# Designing a minibinder against a TfoX N-terminal domain

A tryptophan on one of the target's strands marks this site, together with a phenylalanine and a loop rich in nonpolar side chains. The target is a TfoX N-terminal domain-containing protein from Gammaproteobacteria, and the binder is a 63-residue miniprotein.

Target sequence: MSQQLEGNLFSSVCNLTDAFSGIERRKFLGQPSLAANGNLFVLVTREGRIALHLKELDIDDRLNVPKASCLWKAGGHLMINWILVPEEFHTQEENLTDWLKLGYDYACARSLAGGGNSAAAT

Starting binder: SEEETIEFLKELVKQWKEEREKNGGKDIGLIYTSKELKNMIAYYAKQGYISEKTKDELIALMN

Co-folded model of the target and the binder:
């Protein structure tokens, strides 16, 4: 995998999320990443894949179909709650955007929950 | 190896603690929340990648 392919892939991720609010560029272990409302939700791996932080139900749904995806391994170590987007979706903007939106929505939901979201009882 | 796995998990705990301290003790800006990281460490022990003693030690580092 060349670094040029990784840069092109990350540019695509940035372009597809351009309309999303609260996006920040970050890095995780040298890998280009995006955060939504402070929570990392997507990165481009050193192997030229897209890893997404999704809620468990969305991960389970995508692992339960043949050859759809697998969990991310960072340097050979399993990253639970992080799933790889199927490589074929890298050039399918509609499908890739759908997956990116799932990660974005989860990151936004985590910010609300992490902000002490016990509803004030009335 | 088990040693490499333990060092990897220790690095995740270290980064988690550092980011949490920057954010006033909140689970924001992290690759994993507190709950997710504890669950990951527990999963590694359940799978036999680390011992139960190592799991307890790693979780204790998160306090």
């Amino acid at each position: 995998m060349s670094q040029q392919l990784e840069g092109n892939l990350f540019s695509s991720v940035c372009n597809l999320t351009d309309a999303f609010s609260g996006i920040e560029r970050r890095k995780f272990l040298g890998q280009p990443s995006l955060a939504a409302n402070g929570n990392l939700f997507v990165l481009v791996t050193r192997e030229g894949r897209i890893a997404l932080h999704l809620k468990e139900l969305d991960i389970d749904d995508r692992l339960n179909v043949p050859k759809a995806s697998c969990l991310w391994k960072a340097g050979g170590h399993l990253m639970i709650n992080w799933i790889l987007v199927p490589e074929e979706f890298h050039t399918q903007e509609e499908n890739l955007t759908d997956w990116l939106k799932l990660g974005y929505d989860y990151a936004c939901a985590r910010s609300l929950a992490g902000g002490g979201n016990s509803a004030a009882a009335t | 190896s088990e040693e490499e796995t333990i060092e990897f998990l220790k690095e995740l705990v270290k980064q988690w603690k550092e980011e949490r301290e920057k954010n006033g003790g909140k689970d924001i800006g992290l690759i994993y929340t507190s709950k997710e990281l504890k669950n990951m460490i527990a999963y590694y022990a359940k799978q036999g990648y680390i011992s139960e003693k190592t799991k307890d030690e790693l979780i204790a580092l998160m306090n």

The structures and effects on binding described here are a prediction model's presumably sensible guesses, not measurements.

At the start, a binder loop sets I31 and Y32 against that tryptophan, W82. F8 in the binder's first helix and M40, Y43 and Y44 in its second meet the target loop from H77 to I80. Each mutant is made from, and compared with, the best design so far, called the reference.

1. What happens with M40N and Y44H in the second helix, where M40 rests on target M79 and I80, and Y44 hydrogen-bonds to the backbone of target L78? Predicted affinity is about the same, and the reference stays. N40 keeps touching I80 and bonds to its backbone, while H44 lies against L78. Binder E11 also reaches target L29, and binder E19 forms a salt bridge with target R26, so gains may offset losses.

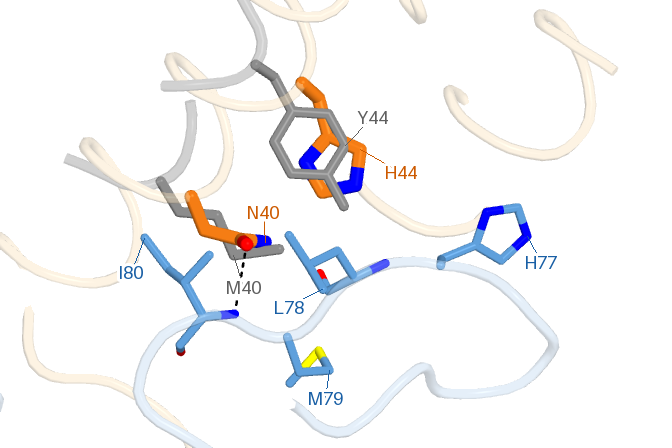
M40N and Y44H beside target L78, M79 and I80, with old side chains gray, new ones orange and target residues blue. Dashes in these pictures mark polar contacts in a single prediction; only those that persist from model to model count as bonds in the text.

2. How do Q15R and E36Q fare, given that Q15 in the first helix grazes target F28, while E36 in the second touches target N81 and hydrogen-bonds to H53 and Y106? The pair is computed to be neutral and is not kept. R15 meets target L29, and Q36 preserves the glutamate's contacts, which suggests that a similarly sized amide can stand in for the acid.

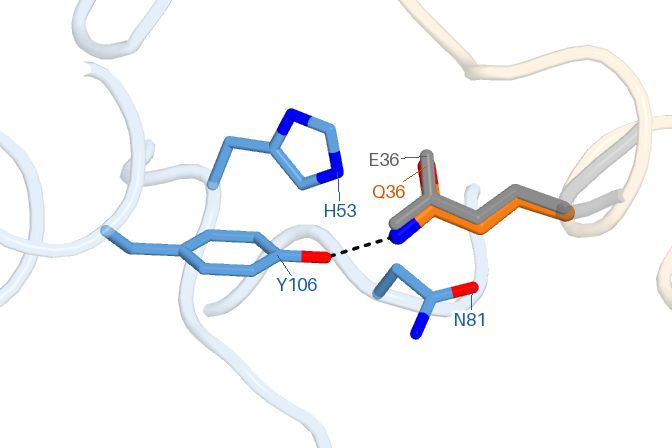
E36Q beside target H53, N81 and Y106.

3. What if E36I replaces that same glutamate, and F8M replaces the ring lying on target H77 and M79? Predicted affinity falls. The mutant cannot be placed reliably, so its contacts are unknown. Isoleucine lacks a hydrogen-bonding side chain and methionine lacks a flat face; either could be responsible.

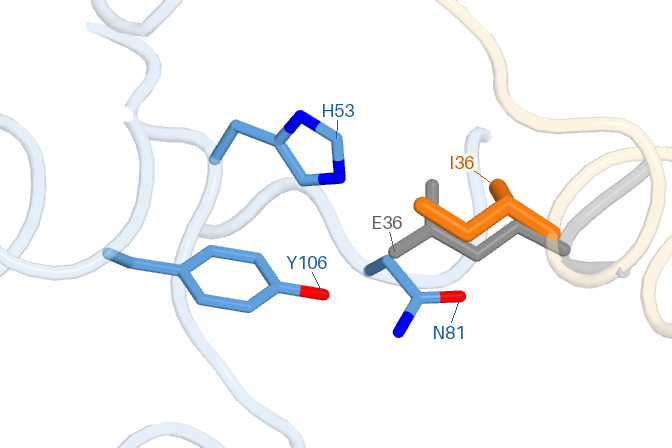
E36I laid onto the earlier design's pose, near target H53, N81 and Y106.

4. What comes of E36V at this polar contact, combined with D27T at a loop residue that only brushes target N39? The mutant is far inferior by the score, again with no dependable placement. A branched, nonpolar residue probably suits target H53 and Y106 poorly, although D27T may share the blame.

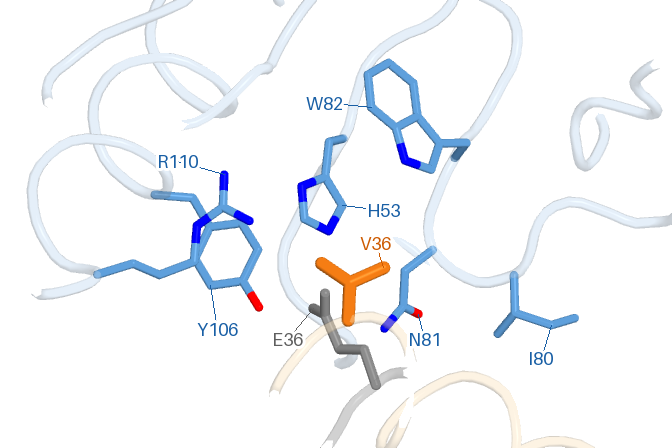
E36V among target H53, N81, Y106 and R110.

5. In the binder's loop, G29 makes a backbone-to-backbone hydrogen bond with target G38, so what does G29L do? Predicted affinity rises sharply, and this mutant becomes the reference. The leucine keeps that bond and nestles against target R26, G38 and L40. Elsewhere, binder Q15 gains contact with target L29, and E36 loses its bond to target Y106. The added packing plausibly helps, at least with the rest of the binder as it now stands.

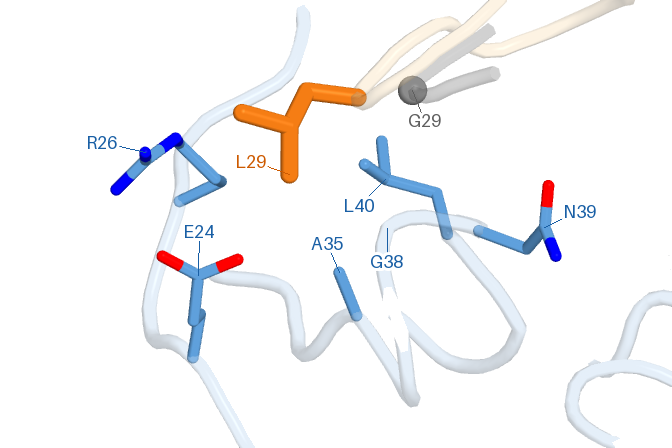
G29L near target R26, G38 and L40.

6. Its neighbor L30 hardly reaches target L40, so does L30F make a difference? The two designs are about level by the score, and the mutation is set aside. F30 meets target F28, and binder I31 reaches target W72. However, the contacts of binder Q15 with target L29 and of binder L29 with target L40 disappear, perhaps making an even trade.

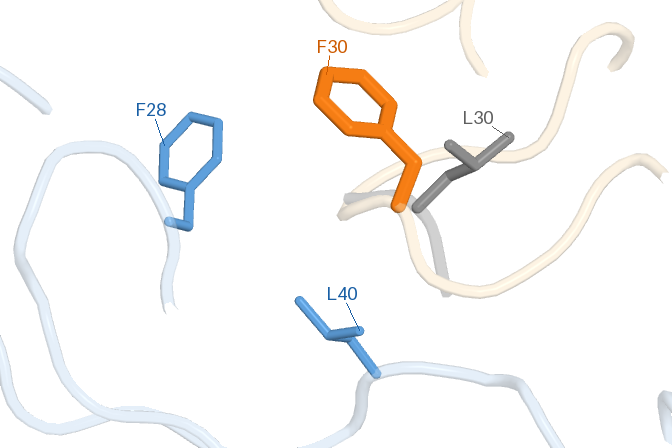
L30F beside target F28 and L40.

7. What follows when F8S puts a small polar group in place of the ring on target H77 and M79? The change is computed to be strongly unfavorable. The binder shifts, and S8 hydrogen-bonds to target H77 and the backbones of A74 and G76. Binder L9 and L12 gain packing, but binder L29, E36 and M40 lose contacts. The new bonds apparently cannot replace a large side chain that helps seat the binder.

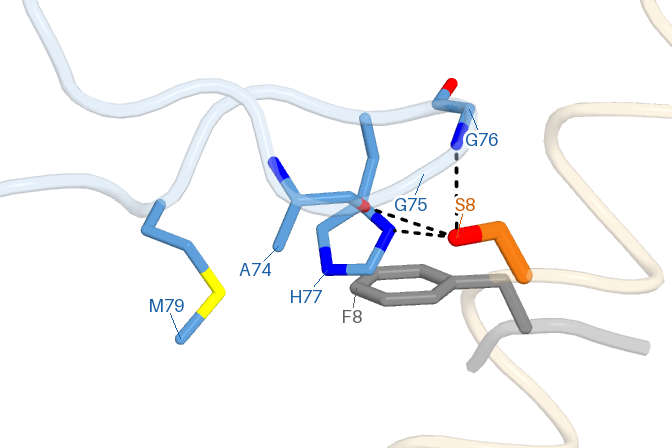
F8S near target A74, G76, H77 and M79.

8. What about L12F, at a first-helix residue touching target F28, with L29V, at the binder leucine on target R26, G38 and L40? Predicted affinity falls steeply. F12 adds contact with target M79, while V29 keeps its backbone bond but packs only against R26. Binder I31 reaches target W72 and E36 regains target Y106, to no avail. Valine's branching may strain the loop, or the ring may crowd the helix; the pair does not separate these explanations.

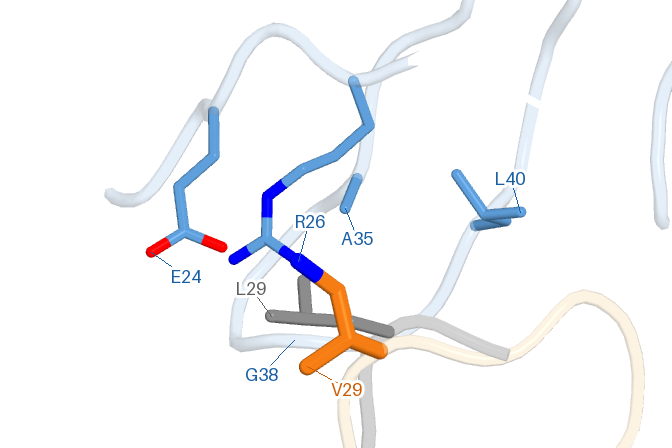
L29V near target R26, G38 and L40.

9. Binder I31 sits among target F28, M79 and W82, with its backbone bonded to W82, and Y44 bonds to target L78, so how do I31V and Y44H perform? The mutant is far inferior by the score and has no trustworthy pose. Because Y44H is tolerated in mutant 1, suspicion falls on valine underfilling the nonpolar cluster, although neither mutation is tested alone.

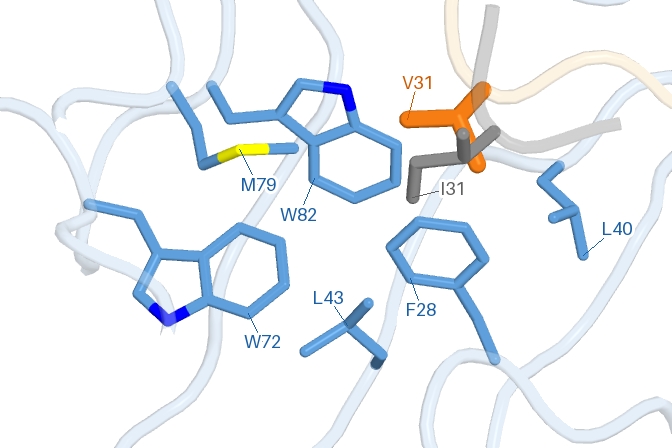
I31V among target F28, W72, M79 and W82.

10. In the reference, E36 bonds to target H53 and forms a salt bridge with target R110, while L30 skims target L40, so what do L30V and E36K bring? Together they are computed to be highly unfavorable. K36 keeps the H53 bond but loses the salt bridge, and V30 remains marginal. Binder L29 also leaves target L40, and I31 loses its bond to target W82. Repulsion between lysine and R110 is a likely cause, though V30 may contribute.

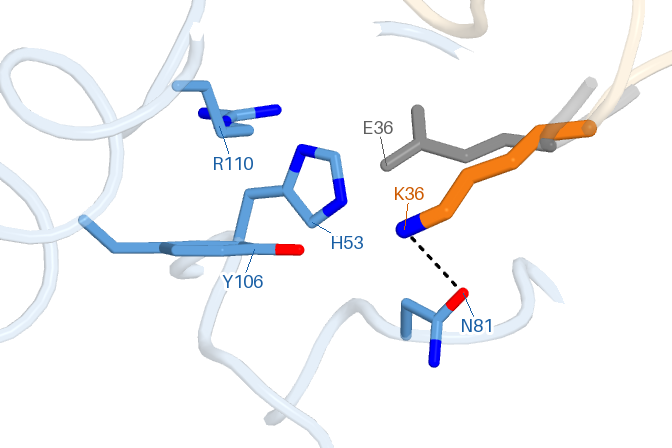
E36K near target H53, Y106 and R110.

11. What if L30F returns at that lightly engaged loop position, joined by E11M at a first-helix residue with no steady target contact? Predicted affinity rises, and both mutations enter the reference. M11 settles on target L29, and F30 meets target F28 with the same trades as in mutant 6. Since L30F alone is neutral, the gain points to methionine covering a nonpolar target side chain, possibly with help from F30.

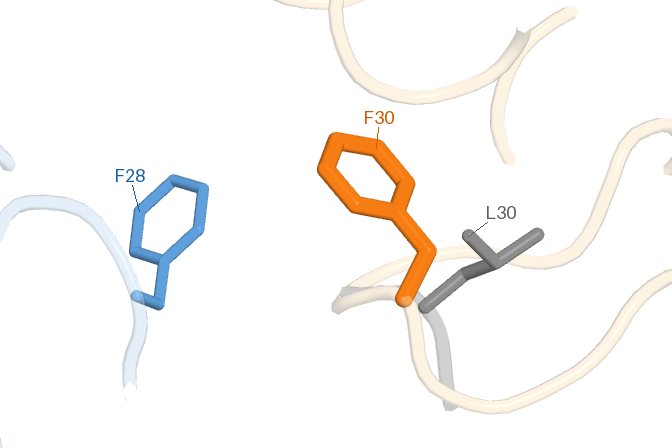
L30F beside target F28.

12. How does the first helix take E4D and L12M, where E4 grazes target H77 and L12 leans on target F28? Predicted affinity holds roughly steady, leaving the reference in place. Both new residues repeat the old contacts, as their similar chemistry would suggest. Binder I31 loses its backbone bond to target W82 without evident cost.

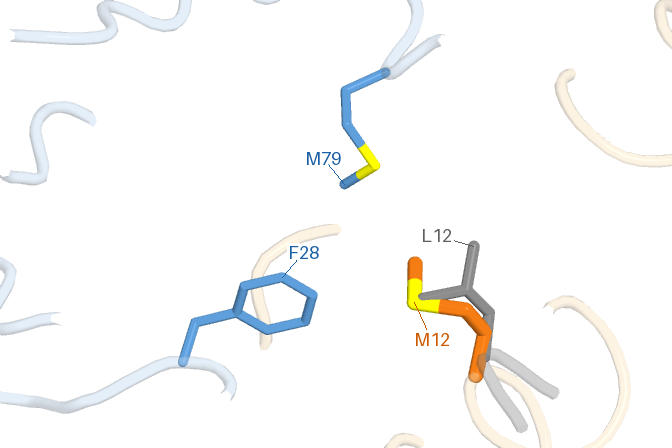
L12M near target F28 and M79.

13. Does L12M behave differently on its own at that contact with target F28? It is computed to be neutral and is not retained. M12 still lies against F28, so one flexible nonpolar side chain seems to serve about as well as the other here.

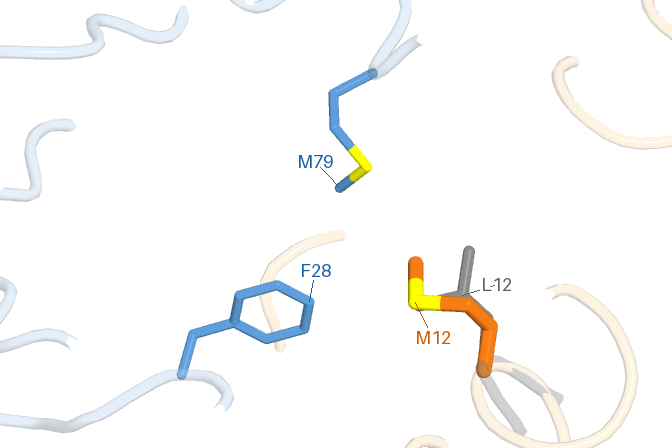
L12M with target F28 and M79.

14. What is the effect of F8M, at the ring on target H77 and M79, with I28L, at a loop residue against target G38? The mutant is inferior by the score. L28 keeps G38, but M8 touches only H77. Binder I31 loses target W72 and M79, although binder L12 and L29 gain some packing. Along with mutants 3 and 7, this suggests a preference for the ring, without ruling out a cost from I28L.

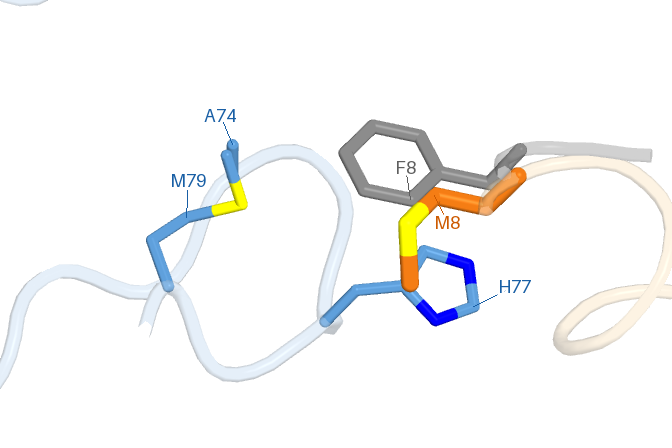
F8M near target A74, H77 and M79.

15. What does E4D do alone, shortening an acid that only brushes target H77? Predicted affinity is essentially unchanged, and so is the reference. D4 remains at the fringe with the same charge, probably too far out for its length to matter.

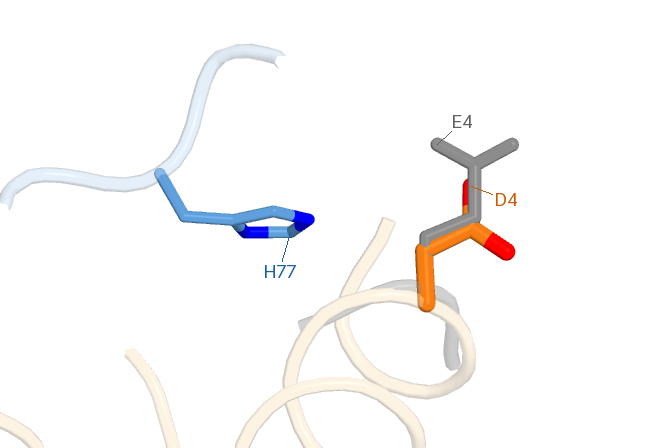
E4D beside target H77.

16. What happens when L12M, at the contact with target F28, accompanies L29G, which removes the binder side chain on target R26 and G38? The mutant is superior by the score and becomes the reference. M12 spans target F28 and M79, G29 keeps its backbone bond, and binder N23 hydrogen-bonds to R26. The bonds from binder I31 to target W82 and from E36 to target H53 are lost. L12M alone is neutral, so glycine or the combination seems responsible. With M11 and F30 present, a flexible loop may be worth more than leucine's packing, though the contacts do not fully explain the reversal of mutant 5.

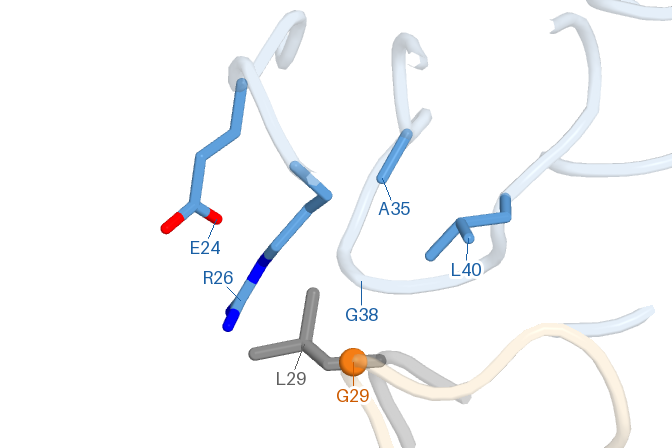
L29G near target R26, G38 and L40.

Mutant 16 is the best design overall, with predicted affinity far above the start. It carries E11M, L12M and L30F, with position 29 back to glycine.

Final binder: SEEETIEFLKMMVKQWKEEREKNGGKDIGFIYTSKELKNMIAYYAKQGYISEKTKDELIALMN

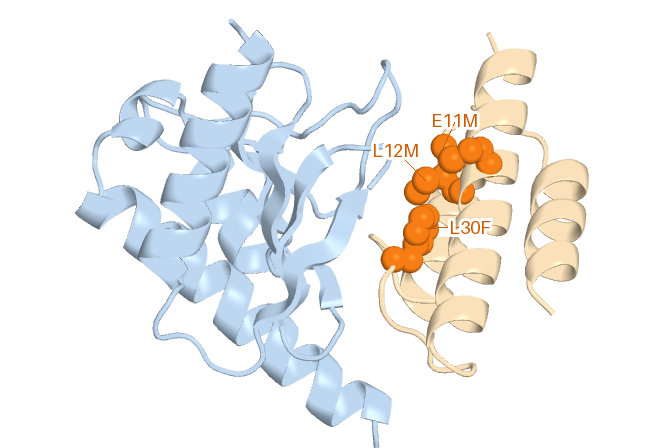
The final complex, with the target pale blue, the binder pale orange and the side chains changed by E11M, L12M and L30F as orange spheres.

For this target, the predictions favor broad nonpolar coverage. In the binder's first helix, that means an aromatic ring at position 8 against target H77 and M79, methionine at 11 against target L29, and methionine or leucine at 12 against target F28. In the loop, they favor keeping I31 and Y32 around target W82, with phenylalanine accepted at 30. Binder position 29 bonds to target G38 through its backbone, and whether leucine or glycine suits it depends on the surrounding residues.

In the second helix, M40, Y43 and Y44 cover target L78 to I80, with some tolerance at 40 and 44. Position 36 is predicted to suit glutamate near target R110, or glutamine. The changes to avoid are serine at binder position 8 and, less certainly because they appear only in pairs, methionine at 8, valine at 29 or 31, and nonpolar or positively charged residues at 36.